A phenylalanine in a loop is the landmark of this site, which also offers methionine and tyrosine side chains and a tail rich in proline and lysine. The target is a TfoX/Sxy family transcriptional regulator of competence genes from Microbacteriaceae, and the binder is a nanobody. Every structure and outcome here comes from prediction, and none has been measured.

Target sequence: MSTSPGTVQFIEDQLGTLAIRTAAMFGEYGIYCDEKIVGLICDDTLFIKPSDAAAELFARTEPAPPYPGAKLYRRVPGEALEDREWLQEAVQATADALPTPPPKKPRTPRGAA

Starting nanobody: QVQLQESGGGLVQAGGSLRLSCTASGRTSNIVAMGWFRQAPGKEREFVATVYWAGNVTDYADSVKGRFTISRDNAKNTVYLQMNSLKPEDTAVYYCAALRVDYDRDDELEEYWGQGTQVTVSS

Here is the predicted structure of the unmutated complex.
């Protein structure tokens, strides 16, 4: 499965007022808001992480795994994706509900041996 | 950290076959998929094939379907890419990649890449 750059650009454009970053991951994309990973774009489809804080907003979405074996995310249907105000509210609420991630562990220096 | 080691690249005539191998070491728990990407000179890196740990679900780029087969050996943390009916347009550096879940960072996905192995298909 893969996600086209055009799909990524459309989603980024819909979220243009938010602090959005996408990162290619294994032929799909991670999507970050406020530097928190809020979802995935897999197989040209946006999946937002579930949260209690955004539960009413997620009424328009369906539970689905973004890839085989993944936890259930909220799959965003095309009609909801085109609703810019809803989409921005859902993504920002998700970011607000997520904890600030801890710093990544540093690599062990190669020369230390 | 996950380290990936590719092997099996080389020079082969059109119509021939090669088998690539990639072995994962290090923090290999929580790997959820491994796969192959390739990059020809002057082109973007492109997807070739993936196998997901859950159910051994496989996926292929259209350009390689029917010619390439990805498989997995769980006992060795190794994936293989069997490449048959090779064409000159398959010439590229082939990179192994792994997708891992970081449960300590709210299930953030991490990708890891090997160093690449050259495949050259002559006419």
């Amino acid at each position: 499965m893969s996600t086209s750059p055009g799909t990524v650009q459309f989603i980024e454009d819909q979220l243009g007022t938010l602090a959005i970053r996408t990162a290619a991951m294994f032929g799909e994309y991670g999507i970050y808001c406020d530097e928190k990973i809020v979802g995935l774009i897999c197989d040209d489809t946006l999946f937002i992480k579930p949260s209690d804080a955004a539960a009413e907003l997620f009424a328009r979405t369906e539970p689905a795994p973004p890839y085989p074996g993944a936890k259930l995310y909220r799959r965003v249907p095309g009609e909801a994706l085109e609703d810019r105000e809803w989409l921005q509210e859902a993504v920002q609420a998700t970011a607000d509900a997520l904890p600030t991630p801890p710093p990544k562990k540093p690599r062990t220096p190669r020369g230390a041996a | 950290q996950v380290q990936l080691q590719e092997s099996g690249g080389g020079l082969v005539q059109a119509g021939g076959s090669l088998r690539l191998s990639c072995t994962a070491s290090g923090r290999t728990s929580n790997i959820v998929a491994m796969g192959w990407f390739r990059q020809a000179p002057g082109k973007e890196r492109e997807f070739v094939a993936t196998v997901y740990w859950a159910g051994n679900v496989t996926d292929y780029a259209d350009s390689v379907k029917g010619r390439f087969t990805i498989s997995r050996d769980n006992a060795k943390n190794t994936v293989y890419l069997q490449m048959n009916s090779l064409k000159p347009e398959d010439t590229a550096v082939y990179y192994c990649a792994a997708l891992r879940v970081d449960y300590d960072r709210d299930d953030e996905l991490e990708e890891y890449w090997g160093q690449g192995t050259q495949v050259t298909v002559s006419s």

Numbering is sequential along each chain, with no antibody scheme. The landmark is target Phe26, initially surrounded by binder Ala33, Phe37, Thr50, Ala97 and Leu99. Each step alters the working design, the best so far, and is judged against it. Only improvements carry forward.

Problem: What happens when CDR3 takes both A97I and D106K?

Solution: Predicted affinity decreases. Binder Ile97 still meets target Phe26, but binder Ala33 loses that ring. Lys106 keeps the backbone hydrogen bond to target Lys49 and reaches Pro99, while giving up the aspartate's salt bridge to Lys49. Either crowding or charge reversal could be responsible.

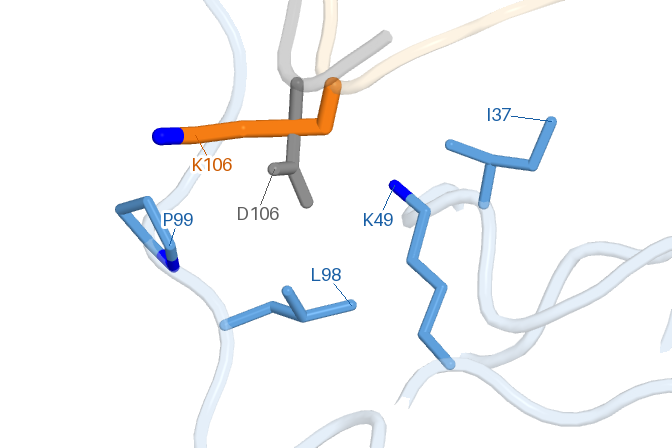
D106K is shown near target Ile37, Lys49 and Pro99, with the old side chain gray, the new one orange and target residues blue. In every panel, a dashed line is a polar contact in that particular model; the text counts only contacts that most of the models share.

Problem: How does L109M, in CDR3, fare?

Solution: Predicted affinity is essentially unchanged, so leucine stays. Binder Leu109 lies against target Met25, Leu40 and Tyr67, and methionine keeps all but Leu40. A flexible hydrophobic chain of similar size seems an adequate substitute on this nonpolar patch.

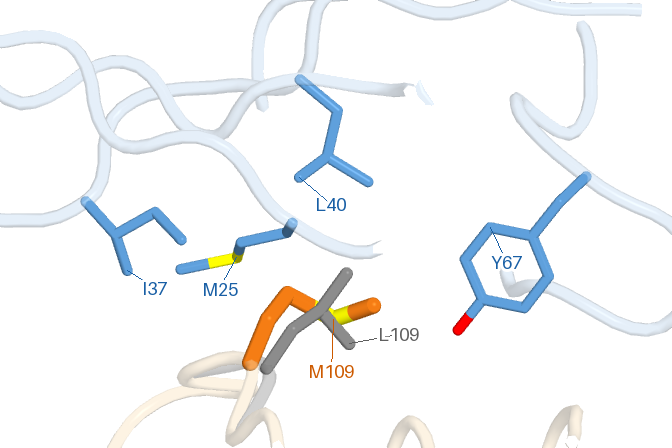
L109M is shown with target Met25, Ile37, Leu40 and Tyr67.

Problem: What does L99Q do in CDR3?

Solution: It decreases predicted affinity. Both side chains touch target Phe26, so the difference probably lies in their chemistry. Glutamine brings a polar amide, costly to strip of water, where leucine offers the ring plain hydrocarbon.

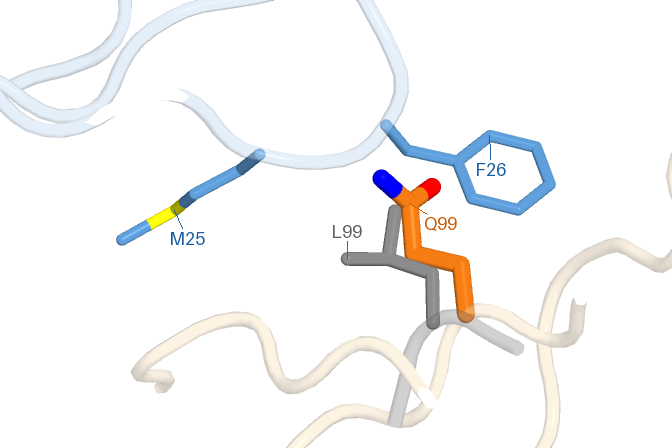
L99Q appears beside target Met25 and Phe26.

Problem: What follows from D59F in CDR2?

Solution: Predicted affinity increases, and Phe59 joins the working design. The aspartate touches target Met1 and hydrogen-bonds to its backbone. Phenylalanine gives up that bond but rests against both Met1 and Pro68, suggesting that nonpolar contact is worth more here.

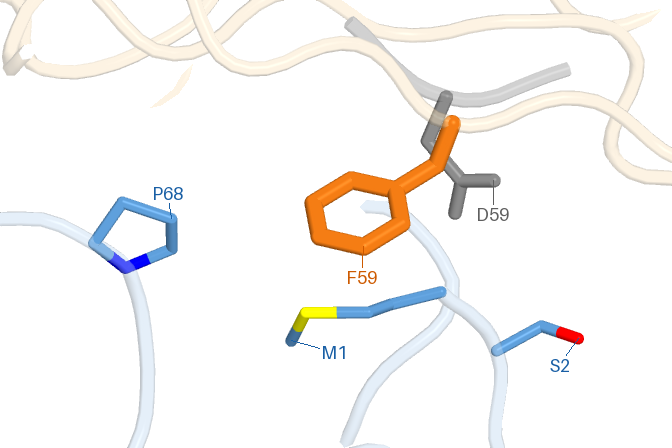
D59F is drawn with target Met1, Ser2 and Pro68.

Problem: Suppose CDR1 takes G35E. What then?

Solution: Predicted affinity decreases sharply. Binder Gly35 only grazes target Phe26, whereas glutamate presses against it. Binder Glu111 and Trp113 also gain packing on the ring, but Ala33 and Thr50 lose it, and Phe59 leaves target Pro68. A charged side chain probably disrupts the pocket that receives Phe26.

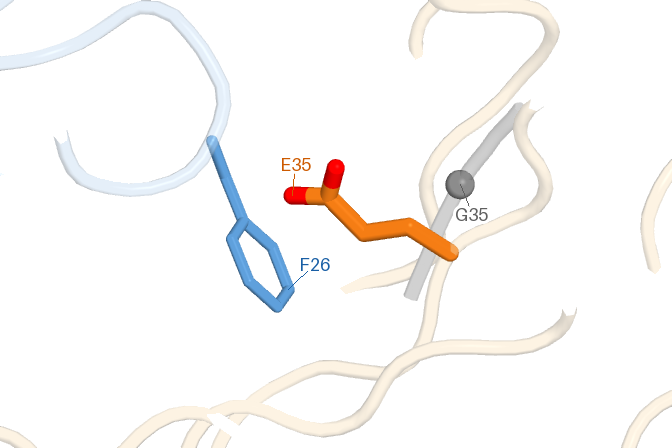
G35E is shown next to target Phe26.

Problem: How do D106S and L109F perform together in CDR3?

Solution: The pair decreases predicted affinity. Binder Ser106 retains the backbone hydrogen bond to target Lys49 but cannot form the salt bridge. Phe109 covers target Met25, Leu40 and Tyr67 as leucine does, while binder Glu108 loses its hydrogen bond to target Tyr32. The lost polar contacts may matter, though neither substitution is tested alone.

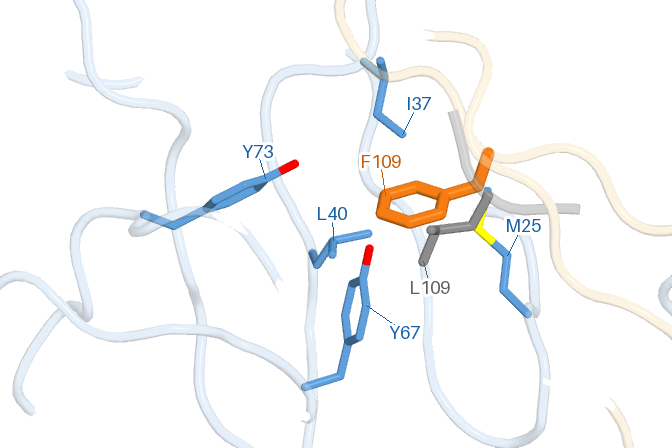
L109F is shown among target Met25, Ile37, Leu40, Tyr67 and Tyr73.

Problem: What comes of F59Y in CDR2 with D106F in CDR3?

Solution: Predicted affinity holds about level, and neither is kept. Binder Tyr59 touches target Met1 but loses Pro68. Phe106 keeps the backbone bond to target Lys49 and trades the salt bridge for contact with Pro99 and Pro101. Ring packing against prolines may offset the losses, so that bridge appears replaceable.

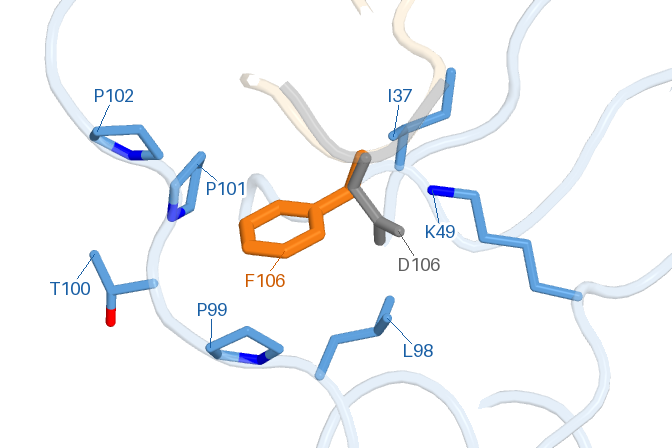
D106F appears with target Lys49 and the stretch from Leu98 to Pro102.

Problem: And if the same positions take F59D and D106G?

Solution: Predicted affinity decreases. Binder Asp59 recovers its hydrogen bond to the target Met1 backbone but lacks phenylalanine's packing on Met1 and Pro68. Gly106 keeps only the backbone bond to target Lys49. Undoing the earlier gain at position 59 could suffice to explain this, leaving glycine's share uncertain.

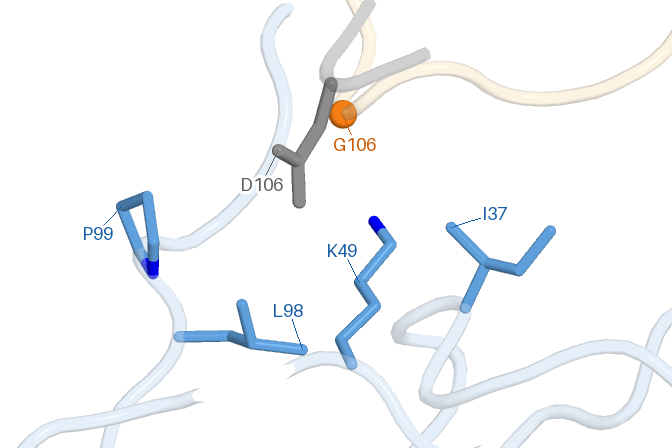
D106G is drawn near target Ile37, Lys49, Leu98 and Pro99.

Problem: What is the effect of L109F with E111D, both in CDR3?

Solution: Predicted affinity increases, and both carry forward. Binder Phe109 keeps leucine's partners, target Met25, Leu40 and Tyr67. The shorter Asp111 preserves the hydrogen bond to the target Phe26 backbone and adds contact with Met25. Elsewhere, binder Phe47 and Tyr52 reach target Met1, and binder Arg105 loses both its packing on target Pro102 and its closeness to the like-charged Lys104. The fit may be snugger, but L109F also appears in a losing pair, so the credit stays with the combination.

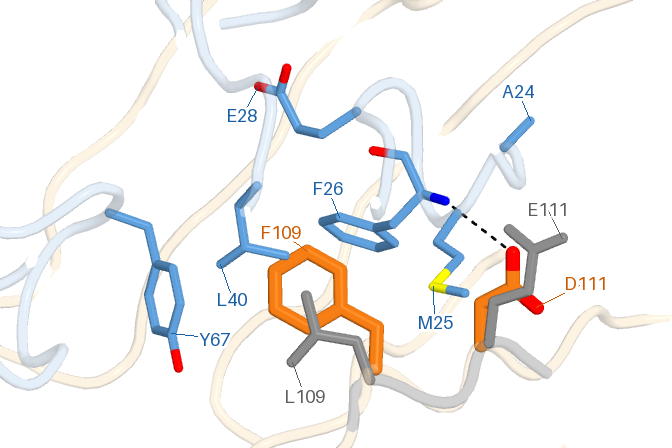
L109F and E111D are shown with target Met25, Phe26, Leu40 and Tyr67.

Problem: How does the design respond to A33V in CDR1?

Solution: There is a large decrease in predicted affinity. Valine touches target Phe26 just as alanine does, but binder Phe47 loses target Met1 and Ser2, and binder Tyr52 loses Met1. The branched side chain may overfill the pocket and shift the binder.

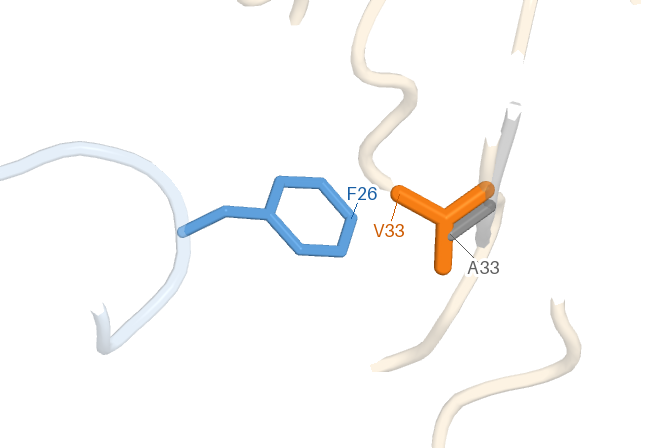
A33V is drawn beside target Phe26.

Problem: What about M34F in CDR1 together with A97Y in CDR3?

Solution: Predicted affinity decreases steeply, and no reliable bound arrangement emerges. Beforehand, binder Met34 skims target Phe26 and Ala97 sits against it. Two aromatic rings might block the pocket or disturb the nanobody's core, but there are no trustworthy new contacts to confirm either idea.

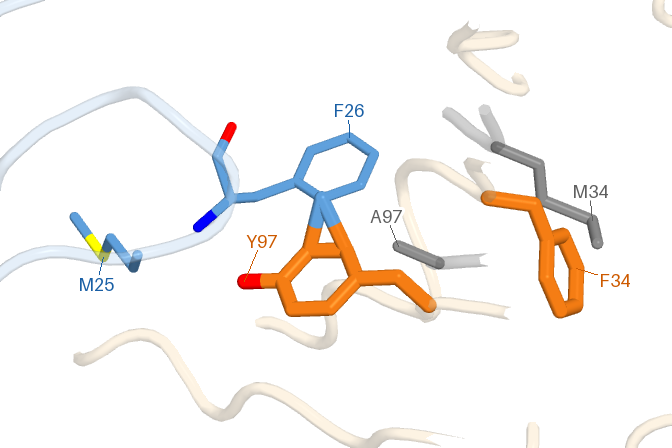
A97Y and M34F appear with target Met25 and Phe26.

Problem: Where do M34S in CDR1 and F109D in CDR3 lead?

Solution: They greatly decrease predicted affinity, and the binder cannot be placed with confidence. Aspartate puts a charge where binder Phe109 covers target Met25, Leu40 and Tyr67. Binder Met34 hardly meets target Phe26, but this position usually points into a nanobody's core, where serine could leave a cavity. Either explanation is plausible.

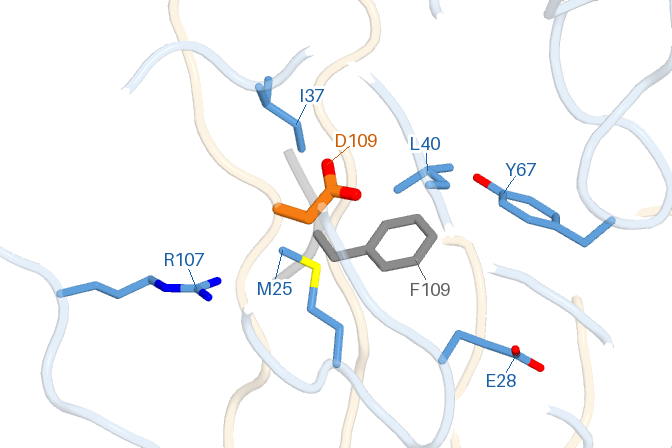
F109D is shown with target Met25, Glu28, Leu40 and Tyr67.

Problem: What do the CDR3 neighbours Y103E and D104V bring?

Solution: Predicted affinity increases, so the working design takes both. Binder Tyr103 only brushes target Lys71, and Asp104 has no stable partner; neither replacement makes a lasting contact at this step. Nearby, binder Asp106 loses its backbone bond to target Lys49 and takes over the Lys71 salt bridge from binder Asp107, while target Ile37 passes from binder Glu108 to Phe109. The loop may settle differently, but the contacts do not clearly explain the gain.

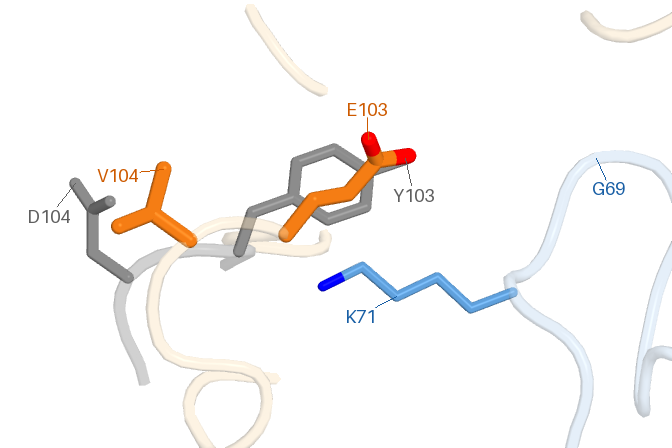
Y103E and D104V are drawn with target Gly69 and Lys71.

Problem: What results from A98L and D106S in CDR3?

Solution: Predicted affinity decreases markedly. Binder Leu98, like alanine, scarcely reaches target Phe26, and Ser106 exchanges the salt bridge to target Lys71 for a backbone bond to Lys49. Binder Tyr52, Phe109 and Asp111 lose packing on target Met1, Ile37 and Phe26, respectively. Bulk at the loop's base may distort it, although the lost charge could contribute.

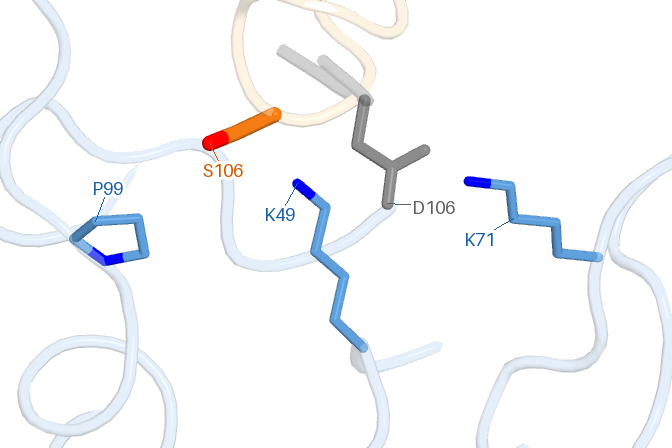
D106S appears near target Lys49, Lys71 and Pro99.

Problem: How does A54S in CDR2 fare alongside V101E in CDR3?

Solution: Together they increase predicted affinity, and both are kept. Before and after, binder position 54 lightly touches target Pro68 and Gly69, and position 101 grazes Tyr67. Elsewhere, binder Leu99, Val104 and Arg105 gain target Met25, Pro102 and Pro101, respectively, while Asp106 loses its bridge to target Lys71 and Phe109 leaves Ile37. Extra negative charge may suit the basic tail, but direct contacts single out neither substitution.

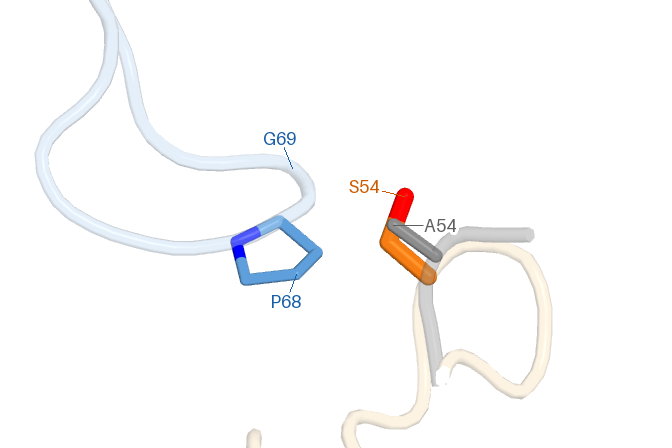
A54S is shown beside target Pro68 and Gly69.

Problem: What happens with S54T in CDR2 and E108M in CDR3?

Solution: A large decrease in predicted affinity follows. Binder Thr54 makes firmer contact with target Gly69. Met108 still touches target Ile37 but loses glutamate's hydrogen bond and packing with Tyr32, and binder Val104 and Arg105 let go of target Pro102 and Pro101. Losing the partner for the tyrosine is a plausible cause, though threonine may share the blame.

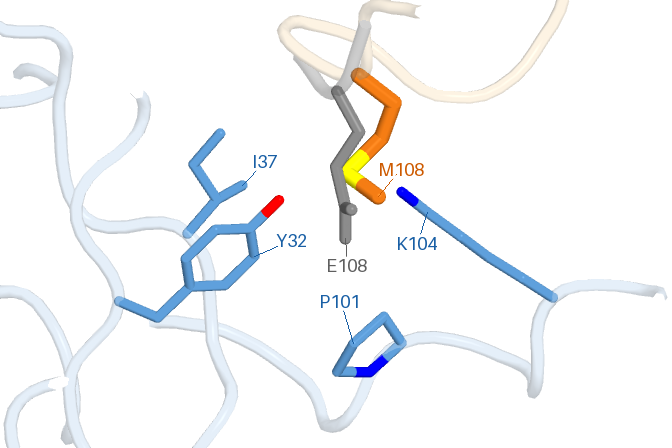
E108M is drawn with target Tyr32, Ile37, Pro101 and Lys104.

The best design overall carries A54S, D59F, V101E, Y103E, D104V, L109F and E111D. Its predicted affinity is far above that of the starting nanobody, and its interface is modelled with confidence.

Final nanobody: QVQLQESGGGLVQAGGSLRLSCTASGRTSNIVAMGWFRQAPGKEREFVATVYWSGNVTFYADSVKGRFTISRDNAKNTVYLQMNSLKPEDTAVYYCAALREDEVRDDEFEDYWGQGTQVTVSS

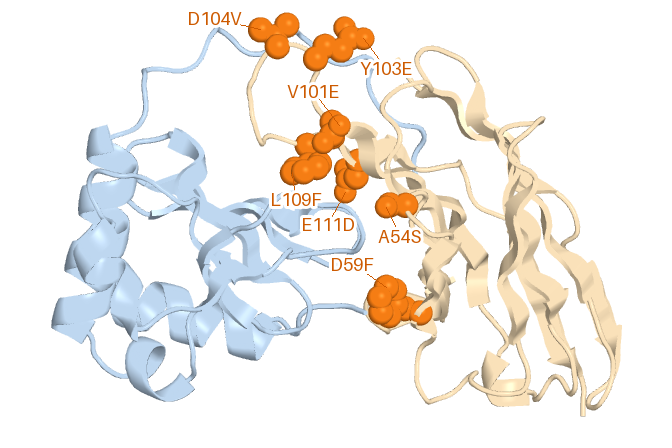
The whole final complex shows the target in pale blue and the binder in pale orange, with side chains that differ from the start as orange spheres.

What, then, does this target want? The predictions favor a close-fitting, uncharged pocket for target Phe26, lined by binder Ala33, Phe37, Thr50, Ala97 and Leu99, with Gly35 leaving room. Around it they favor phenylalanine at binder position 59 against target Met1 and Pro68, and a large hydrophobic side chain at 109 against target Met25, Leu40 and Tyr67.

They also favor an acidic CDR3. In the final model, binder Glu108 hydrogen-bonds to target Tyr32, and Asp111 to the Phe26 backbone. Binder Glu103 pairs with target Lys105, Asp107 with Lys49 and Lys71, and Glu110 with Lys104 and Arg107, although no step isolates these bridges.

The clearest things to avoid are added bulk at binder position 33, a large charged residue at 35 and polarity at 99. On the weaker evidence of paired substitutions, the predictions also discourage enlarging Ala97 or Ala98, replacing Met34 or Glu108, and putting a charge at 109.